# An antibody Fv against ribosomal protein uS4

The target's only tryptophan sits in a loop at the binding site, beside a run of β-strands bordered by charged residues. The target is small ribosomal subunit protein uS4 from unclassified Candidatus Peregrinibacteria, possibly just one domain of it. Every structure and binding outcome here was computed, with nothing measured.

Target sequence: MGRYTGPICRLCRREGVQLCNKHKCASVKRNFPPGMHGKDTHGKKSDYNKQLREKQKARRIFGISEKQMQKYYDKATASKEESGAQLVRQMEYRFDNIVFRSGIATTRRQARQFVAHGLLSLNGKRINVPSVQLKEGDTFEVRAKNKSMPLFVGFDKRKFITPKWLSLDAAQLSGKVIGKAEKEDLEPFIVPEMIIEFYSR

Starting Fv: VH: DVQLQESGPSLVKPSQTLSLTCSVTGDSITINTLSWIRKFPGNRLEYMGYVFSNDTTKYNPSLKSRISITRDTSKNQYYLDLNSVTTEDTATYYCANFTLTYWGQGTLVTVSA VL: DIVLTQSPATLSVTPGNSVSLSCRASQSIDNKLHWYQQKSHESPRLLIKYAGQRESGIPSRFRGRGRGTRFRLSINSVETEDFGMYFCQQDKGSFYTFGGGTKLEIK

The two are predicted to dock like this:
């Protein structure tokens, strides 16, 4: 098993932050790790352990395998841009993550399911591969035959803040990558420098 | 259904600011990115720019120093300001959604002394 | 800037005949080419998206094709309500651009 598949609110509780689009996320109401009824645990942390935990955290958040994380690391360090930000961009640009960031899905797990089930098109073509990376100018849309599904009813009435590098047309359930995800737009609960250090050993 | 309606003056003098309003009405559909497009007398269309739901904007580089697109969420209204107009800014101005599937009826603005 | 060149500028046709309109892009835009119709005193109306996908409610006599830099809009058996302006529009670049238009008029 190469990705986290457990309950979404449990992931939010484990990380101590809201990682979903839900208004009533358990992390907002309860600030304890799952399965614990007390304070945060105080584990021994070496530099290696901190780096390993950060890498595993990123894999759980984005739902990606170790092979995929290694691939994204290689691409990020081969880039002329700052490696930490570029690493997170590799994961942010995944089709499933973009469906989540657009607000069409309430969790990254749901977004992955929407893509895998072929509910969306990418540039006018049905694409069911969650790991496809989008680039500036790419357009995605819930396919016309799927727009009336209960999953999408009332979407246009949900309050949701879409990142500035994505544009969303709520009426058409469609969006476009309209810019680069700048450092301030990237997943704030990951310290990518620690992940870079982990793989550079 | 979503309806878009442009409003504002039909005549503007050179060097003044052209100011237009787009009012968005409809029952169940929210537009979160609104575009302004203009059509010149020779039937040439120009995409002017957009404003996003978090007030992020992007403008056509040819207009960047003169254009401002803003919104008022409490009124479901969007605004176009074009500064320092000349007779070459005479056009029919449209607002539309991001995918250009819903268009207003357009308003002709003439720039003349 | 991605420049779209439409031809011909004007196309005269007798109702019942078929026509084909051209749009050429200055660089490859893959399938990100859309077609609009604008009748006198009306707003533009989307006909075809992604080069070949008819929008809901558009008659089957409208057909689009093309990829890369060359695109065509065909209208089989032109009807009287089809006369007006036709524009191509691209959404590959950072900003949308439009072609110069083709006027479809009665012969």
């Amino acid at each position: 098993m190469g990705r986290y598949t457990g309950p979404i609110c449990r992931l939010c509780r484990r990380e101590g932050v809201q990682l979903c689009n839900k208004h009533k996320c358990a992390s907002v109401k309860r600030n304890f790790p799952p399965g614990m009824h007390g304070k945060d645990t105080h584990g021994k942390k070496s530099d290696y352990n901190k780096q390993l935990r950060e890498k595993q955290k990123a894999r759980r958040i984005f739902g990606i395998s170790e092979k995929q994380m290694q691939k994204y690391y290689d691409k990020a360090t081969a880039s002329k841009e700052e490696s930490g930000a570029q690493l997170v961009r590799q994961m942010e640009y995944r089709f499933d993550n973009i469906v989540f960031r657009s607000g069409i899905a309430t969790t990254r797990r749901q977004a992955r399911q929407f893509v895998a089930h072929g509910l969306l098109s990418l540039n006018g073509k049905r694409i069911n591969v969650p790991s496809v990376q989008l680039k500036e100018g790419d357009t995605f849309e819930v396919r016309a035959k799927n727009k009336s599904m209960p999953l999408f009813v009332g979407f246009d009435k949900r309050k949701f803040i879409t990142p500035k590098w994505l544009s969303l047309d709520a009426a058409q359930l469609s969006g476009k990558v309209i810019g680069k995800a700048e450092k301030e737009d990237l997943e704030p609960f990951i310290v990518p420098e620690m992940i870079i250090e982990f793989y550079s050993r | 259904d979503v309806q878009l309606q442009e409003s504002g003056p039909s005549l503007v003098k050179p060097s003044q600011t052209l100011s237009l309003t787009c009012s968005v009405t409809g029952d169940s559909i929210t537009i979160n990115t609104l575009s302004w497009i203009r059509k010149f007398p020779g039937n040439r269309l120009e995409y002017m720019g957009y404003v996003f739901s978090n007030d992020t904007t992007k403008y056509n580089p040819s207009l960047k120093s003169r254009i401002s697109i803003t919104r008022d969420t409490s009124k479901n209204q969007y605004y176009l300001d074009l500064n320092s107009v000349t007779t070459e800014d005479t056009a029919t101005y449209y607002c539309a959604n991001f995918t250009l599937t819903y268009w207003g009826q357009g308003t002709l603005v003439t720039v003349s002394a | 800037d991605i420049v779209l060149t439409q031809s011909p500028a004007t196309l005269s046709v007798t109702p019942g005949n078929s026509v084909s309109l051209s749009c050429r892009a200055s660089q490859s835009i893959d399938n990100k080419l859309h077609w609009y119709q604008q009748k006198s005193h009306e707003s533009p109306r989307l006909l075809i998206k992604y080069a070949g996908q008819r929008e809901s409610g558009i008659p089957s006599r409208f057909r689009g094709r093309g990829r890369g830099t060359r695109f065509r809009l065909s209208i089989n058996s032109v009807e009287t309500e089809d006369f007006g302006m036709y524009f191509c529009q691209q959404d590959k670049g950072s900003f949308y651009t439009f072609g110069g238009g083709t006027k479809l008029e009665i012969k």

Numbering is sequential along each chain. Binder residues are marked VH or VL, and unmarked residues are the target's. Each step mutated the current lead, initially the starting Fv.

## Contacts along the strands and flanking loops

Step 1 combined VH T33K and VL Y50W. VH Thr33 had hydrogen-bonded to Ser167, and VL Tyr50 had rested against Asn123, Gly124 and Thr139. The predicted effect was much weaker binding. No reliable pose emerged; either larger side chain may have crowded the interface.

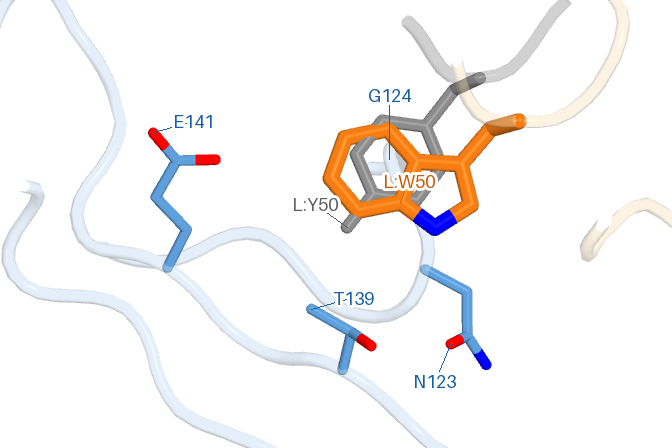
VL Y50W near Asn123, Gly124, Thr139 and Glu141, with the old side chain gray, the new one orange and target residues blue. Dashes in these pictures mark polar contacts in a single prediction; a bond that most other predictions lack is treated as absent in the text.

Step 2 made VH N97G and VL Y50W/S94D. Besides VL Tyr50's packing, this involved hydrogen bonds from VH Asn97 to Asp169 and VL Ser94 to Glu136. The mutations were predicted to strongly disfavor binding. The complex could not be placed with confidence. Glycine cannot make the side-chain bond, and aspartate might repel Glu136.

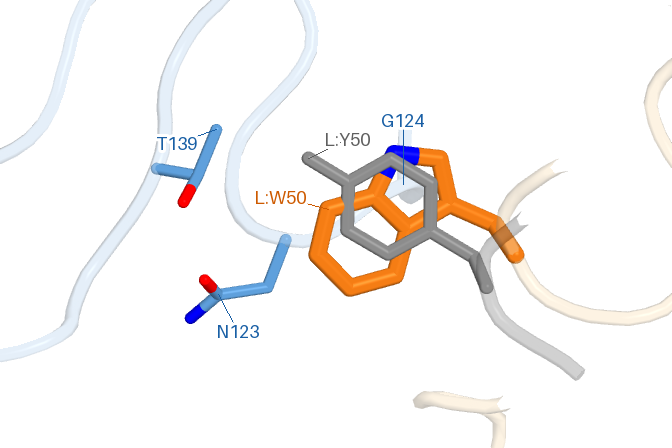
VL Y50W beside Asn123, Gly124 and Thr139.

Step 3 paired VH S28W with VL D91S. VH Ser28 had grazed Asp156 and Lys157, while VL Asp91 had a backbone hydrogen bond with Lys176. The modelled variant looked like a far worse binder than the current lead. Its pose was uncertain, but losing an acid near Lys176 could have contributed.

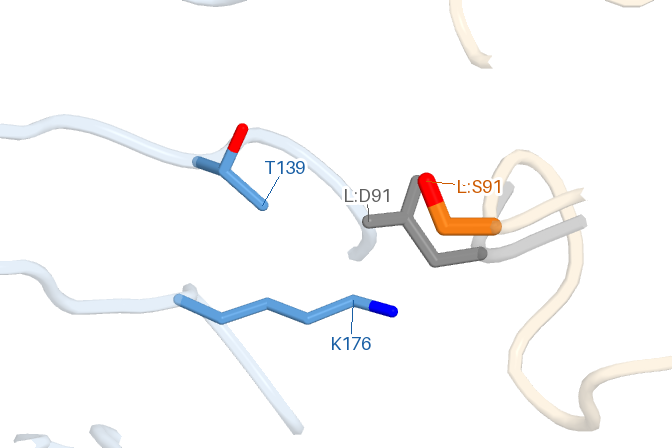
VL D91S with Thr139 and Lys176.

Step 4 made VH F98H/Y102R and VL N31M. VH Phe98 had lain against Ser167 and Lys176, VH Tyr102 had brushed Ala171 and Gln172, and VL Asn31 had bonded to the Asn123 backbone. Binding was expected to weaken greatly. No dependable pose resulted, possibly because nonpolar packing and a hydrogen bond were disturbed together.

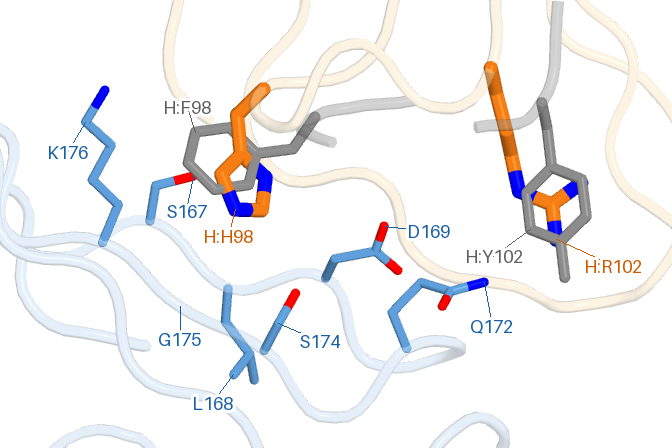
VH F98H/Y102R near Ser167, Asp169, Gln172 and Lys176.

## The VH loops and their VL neighbors

Step 5 made VH F52Y/T101K. VH Phe52 had packed against Thr162 and Ser167, and VH Thr101 had only skimmed Gln172. Applied to the current lead, the pair heavily disfavored predicted binding. The pose was unresolved, so contacts could not explain why.

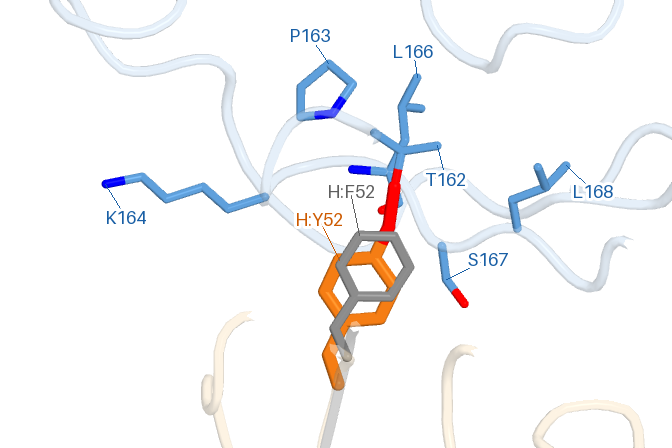
VH F52Y near Thr162, Pro163, Lys164 and Ser167.

Step 6 made VH I29K/T56R/F98I. VH Ile29 had a backbone hydrogen bond with Asp156, VH Thr56 had slight contact with Lys164, and VH Phe98 lay against Ser167 and Lys176. The variant looked like a better binder in the prediction and became the current lead.

VH Arg56 packed along Lys164 and bonded to the backbones of Lys164 and Lys180, while VH Ile98 kept the Lys176 contact. VH Thr30 gained a backbone bond with Ala170, and VH Asn32 a bond to Ser167. These gains plausibly outweighed VH Lys29's like charge near Lys159 and the lost bonds from VH Thr99 to Asp169 and VL Asp91 to Lys176.

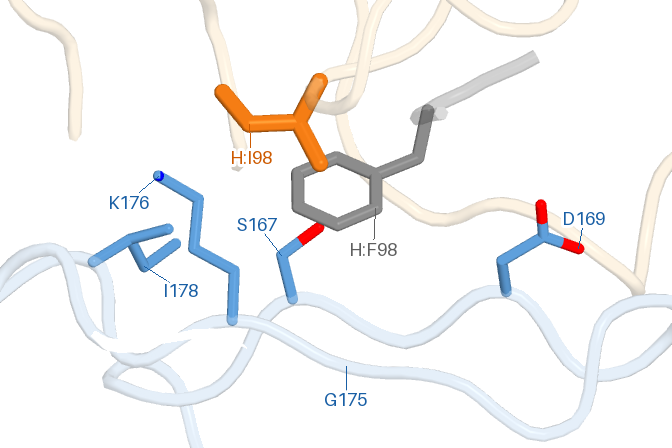
VH F98I among Ser167, Asp169, Gly175, Lys176 and Ile178.

Step 7 made VL Y50E/Y96M. VL Tyr50 had covered Asn123 and Gly124, and VL Tyr96 had both packed against and bonded to Lys176. The computed result was far weaker binding. No trustworthy pose was found, perhaps because neither replacement offered a flat ring for packing.

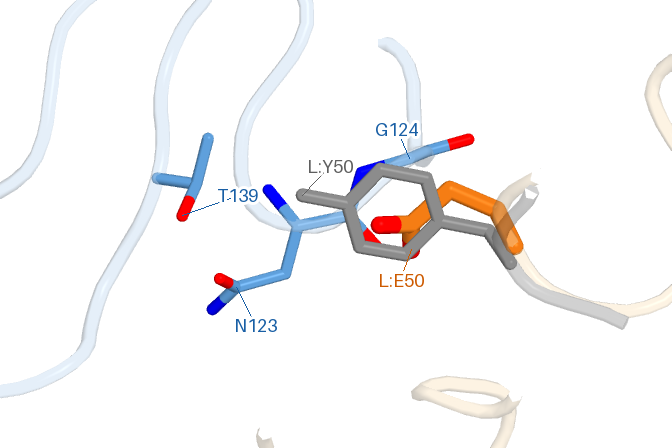
VL Y50E laid onto the earlier design's pose, with Asn123, Gly124 and Thr139.

Step 8 made VH T30H/F52Y. VH Thr30 had contacted Ala170 and Ala171, with a backbone bond to the former; VH Phe52 now lay against Pro163, Lys164 and Ile178. The pair favored binding in the model and was carried forward.

VH His30 kept the Ala170 bond and added one to the Arg158 backbone. VH Tyr52 bonded to the backbone of Thr162, Pro163 and Lys164, suggesting that its hydroxyl suited this loop. VH Tyr102 switched its bond from Gln172 to Asp169. The loss in step 5 may therefore have reflected VH T101K or the earlier background.

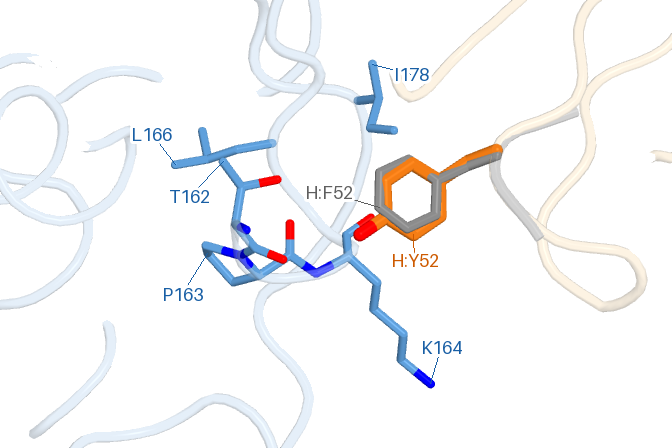
VH F52Y beside Thr162, Pro163, Lys164 and Ile178.

## Around Ser167, Asp169 and Lys176

Step 9 made VH I98Q/Y102E. VH Ile98 had packed against Ser167 and Lys176; VH Tyr102 had bonded to Asp169 and leaned on it and Gln172. The computed variant looked like a much poorer binder than the current lead. VH Gln98 bonded to Ser167 but left Lys176, VH Glu102 merely grazed Gln172, and VH His30 lost its Ala170 bond. New bonds elsewhere apparently could not offset the lost packing and an acid placed near Asp169.

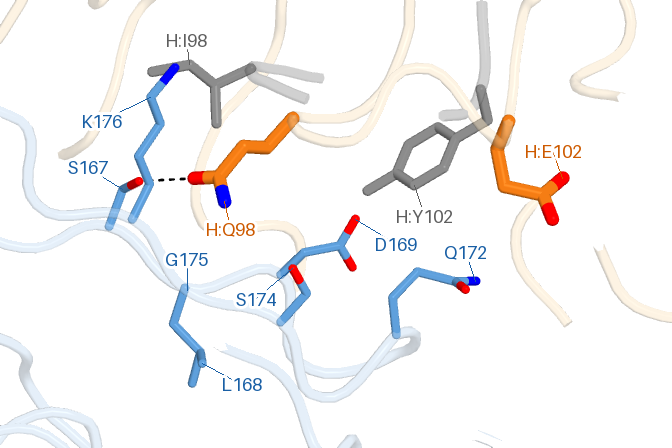
VH I98Q/Y102E with Ser167, Asp169, Gln172 and Lys176.

Step 10 made VH D27H/N32Y and VL Y96H. VH Asp27 had brushed Lys157, and VL Tyr96 had bonded to Lys176. VH Asn32 had packed against Ser167 and bonded to Thr162 and the Leu166 and Leu168 backbones. The expected effect was a steep drop in binding. VL His96 kept its bond and VH His27 stayed peripheral, but VH Tyr32 made only glancing contacts and the pose shifted. The ring was probably too bulky for the asparagine's place.

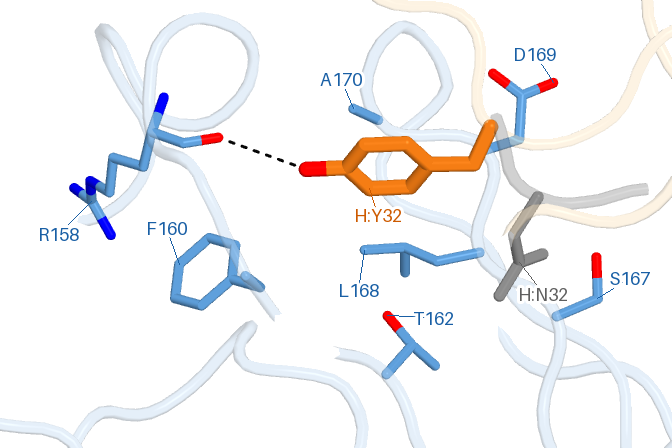
VH N32Y near Thr162, Ser167, Leu168 and Asp169.

Step 11 paired VH D27Y with VL Y96F, again changing the residues that brushed Lys157 and bonded to Lys176, respectively. The pair was predicted to strongly disfavor binding. There was no convincing pose; phenylalanine's missing hydroxyl may have mattered, though neither mutation was isolated.

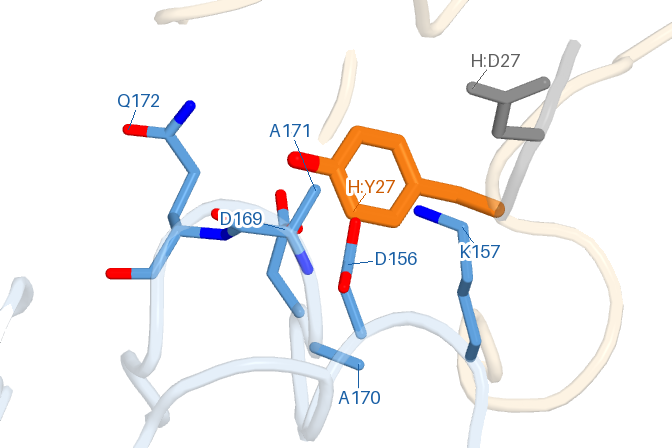
VH D27Y laid onto the earlier design's pose, near Asp156, Lys157 and Ala170.

Step 12 made VH N32D/T99F. VH Asn32 still held its hydrogen-bond network, whereas VH Thr99 scarcely reached Thr139. The modelled variant looked like a better binder and replaced the current lead.

The pose shifted, and VH Phe99 packed against Asp169, Gly175 and Lys176. VH Thr33 reached Ile178, and VH Arg56 reached Glu182. VH Asp32 only brushed Thr162 and VH His30 lost its Ala170 bond, so the added packing seemed the likelier source of the gain.

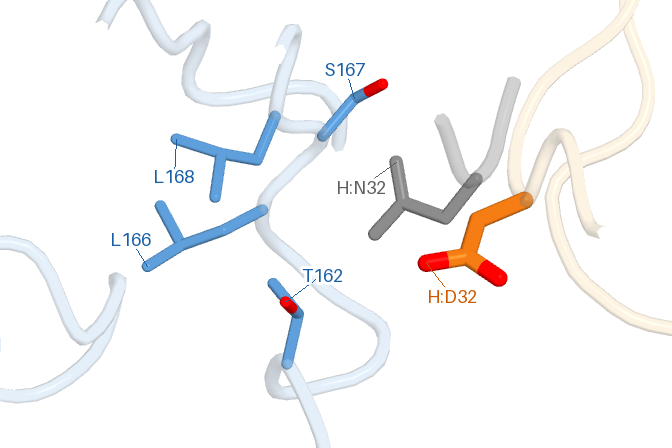
VH N32D with Thr162, Leu166, Ser167 and Leu168.

## The edges of the interface

Step 13 made VH Y52E/R56Y and VL N31W. VH Tyr52 had covered Lys164, Ile178 and Gly179. VH Arg56 had packed against Lys164 and Glu182 and formed salt bridges with Glu184 and Asp185, while VL Asn31 had bonded to the Asn123 backbone. Binding was expected to be much weaker.

VH Glu52 retained some packing, and VL Trp31 kept the bond and contacted Lys125. However, VH Tyr56 hardly touched the target, and VL Asp30 lost its salt bridge to Lys125. The missing charge pairs offered a plausible explanation.

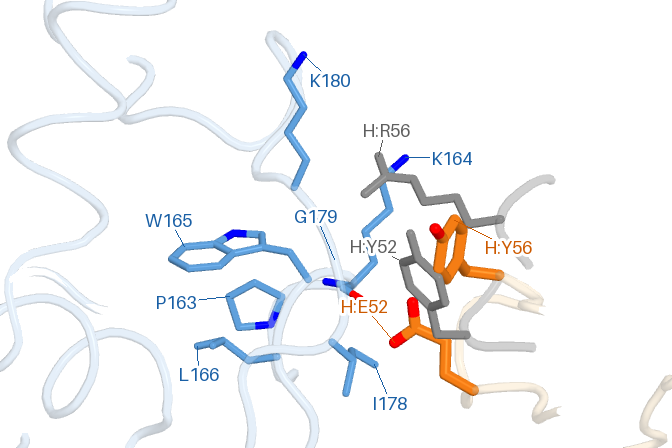
VH Y52E/R56Y near Lys164, Trp165, Ile178 and Gly179.

Step 14 made VH H30T/L34V and VL G93S, at positions with no consistent target contact. Applied to the current lead, they favored predicted binding and were kept. The restored VH Thr30 lightly touched Leu168 through Ala171, while the other two still made no stable contact. VH Lys29 gained a backbone bond with Ala170 and VL Ser94 packed against Glu136, suggesting an indirect effect on loop positioning.

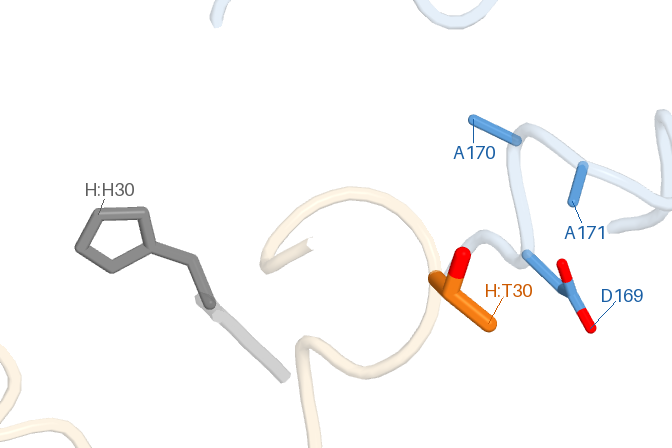
VH H30T near Asp169, Ala170 and Ala171, with the old binder laid onto the new pose.

## The whole interface

The step 14 design was best overall, with a confidently modelled interface and far better predicted binding than the start. It carried VH I29K/N32D/L34V/F52Y/T56R/F98I/T99F and VL G93S.

Final Fv: VH: DVQLQESGPSLVKPSQTLSLTCSVTGDSKTIDTVSWIRKFPGNRLEYMGYVYSNDRTKYNPSLKSRISITRDTSKNQYYLDLNSVTTEDTATYYCANIFLTYWGQGTLVTVSA VL: DIVLTQSPATLSVTPGNSVSLSCRASQSIDNKLHWYQQKSHESPRLLIKYAGQRESGIPSRFRGRGRGTRFRLSINSVETEDFGMYFCQQDKSSFYTFGGGTKLEIK

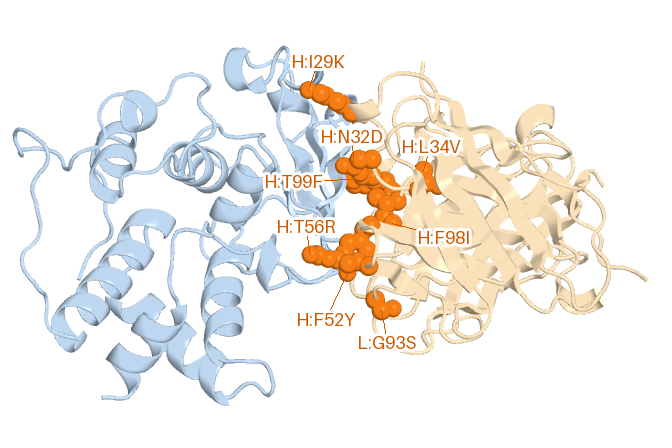
The final complex, with the target pale blue, the binder pale orange and side chains differing from the start as orange spheres.

The predictions favored a nonpolar center: VH Ile98 against Lys176 and Ile178, VH Phe99 across Thr139, Leu168, Asp169 and Ser174 through Lys176, and VH Tyr50 and Tyr52 against Ile178. VL Tyr50 covered Asn123 and Gly124. They also favored a compact polar residue at VH 32, where aspartate finally bonded to Ser167 and the Leu168 backbone.

Complementary charges surrounded this center. VH Arg56 paired with Glu184 and Asp185, VH Lys58 with Glu136, VL Asp30 with Lys125, VL Lys32 with Asp138, VL Lys49 with Glu141, and VL Asp91 with Lys176.

The predictions argued against polar residues at VH 98, a bulky ring at VH 32, an acid at VH 102, and replacing VH Arg56, VL Tyr50, VL Asp91 or VL Tyr96. Because mutations always came in groups, each of these preferences remains an inference.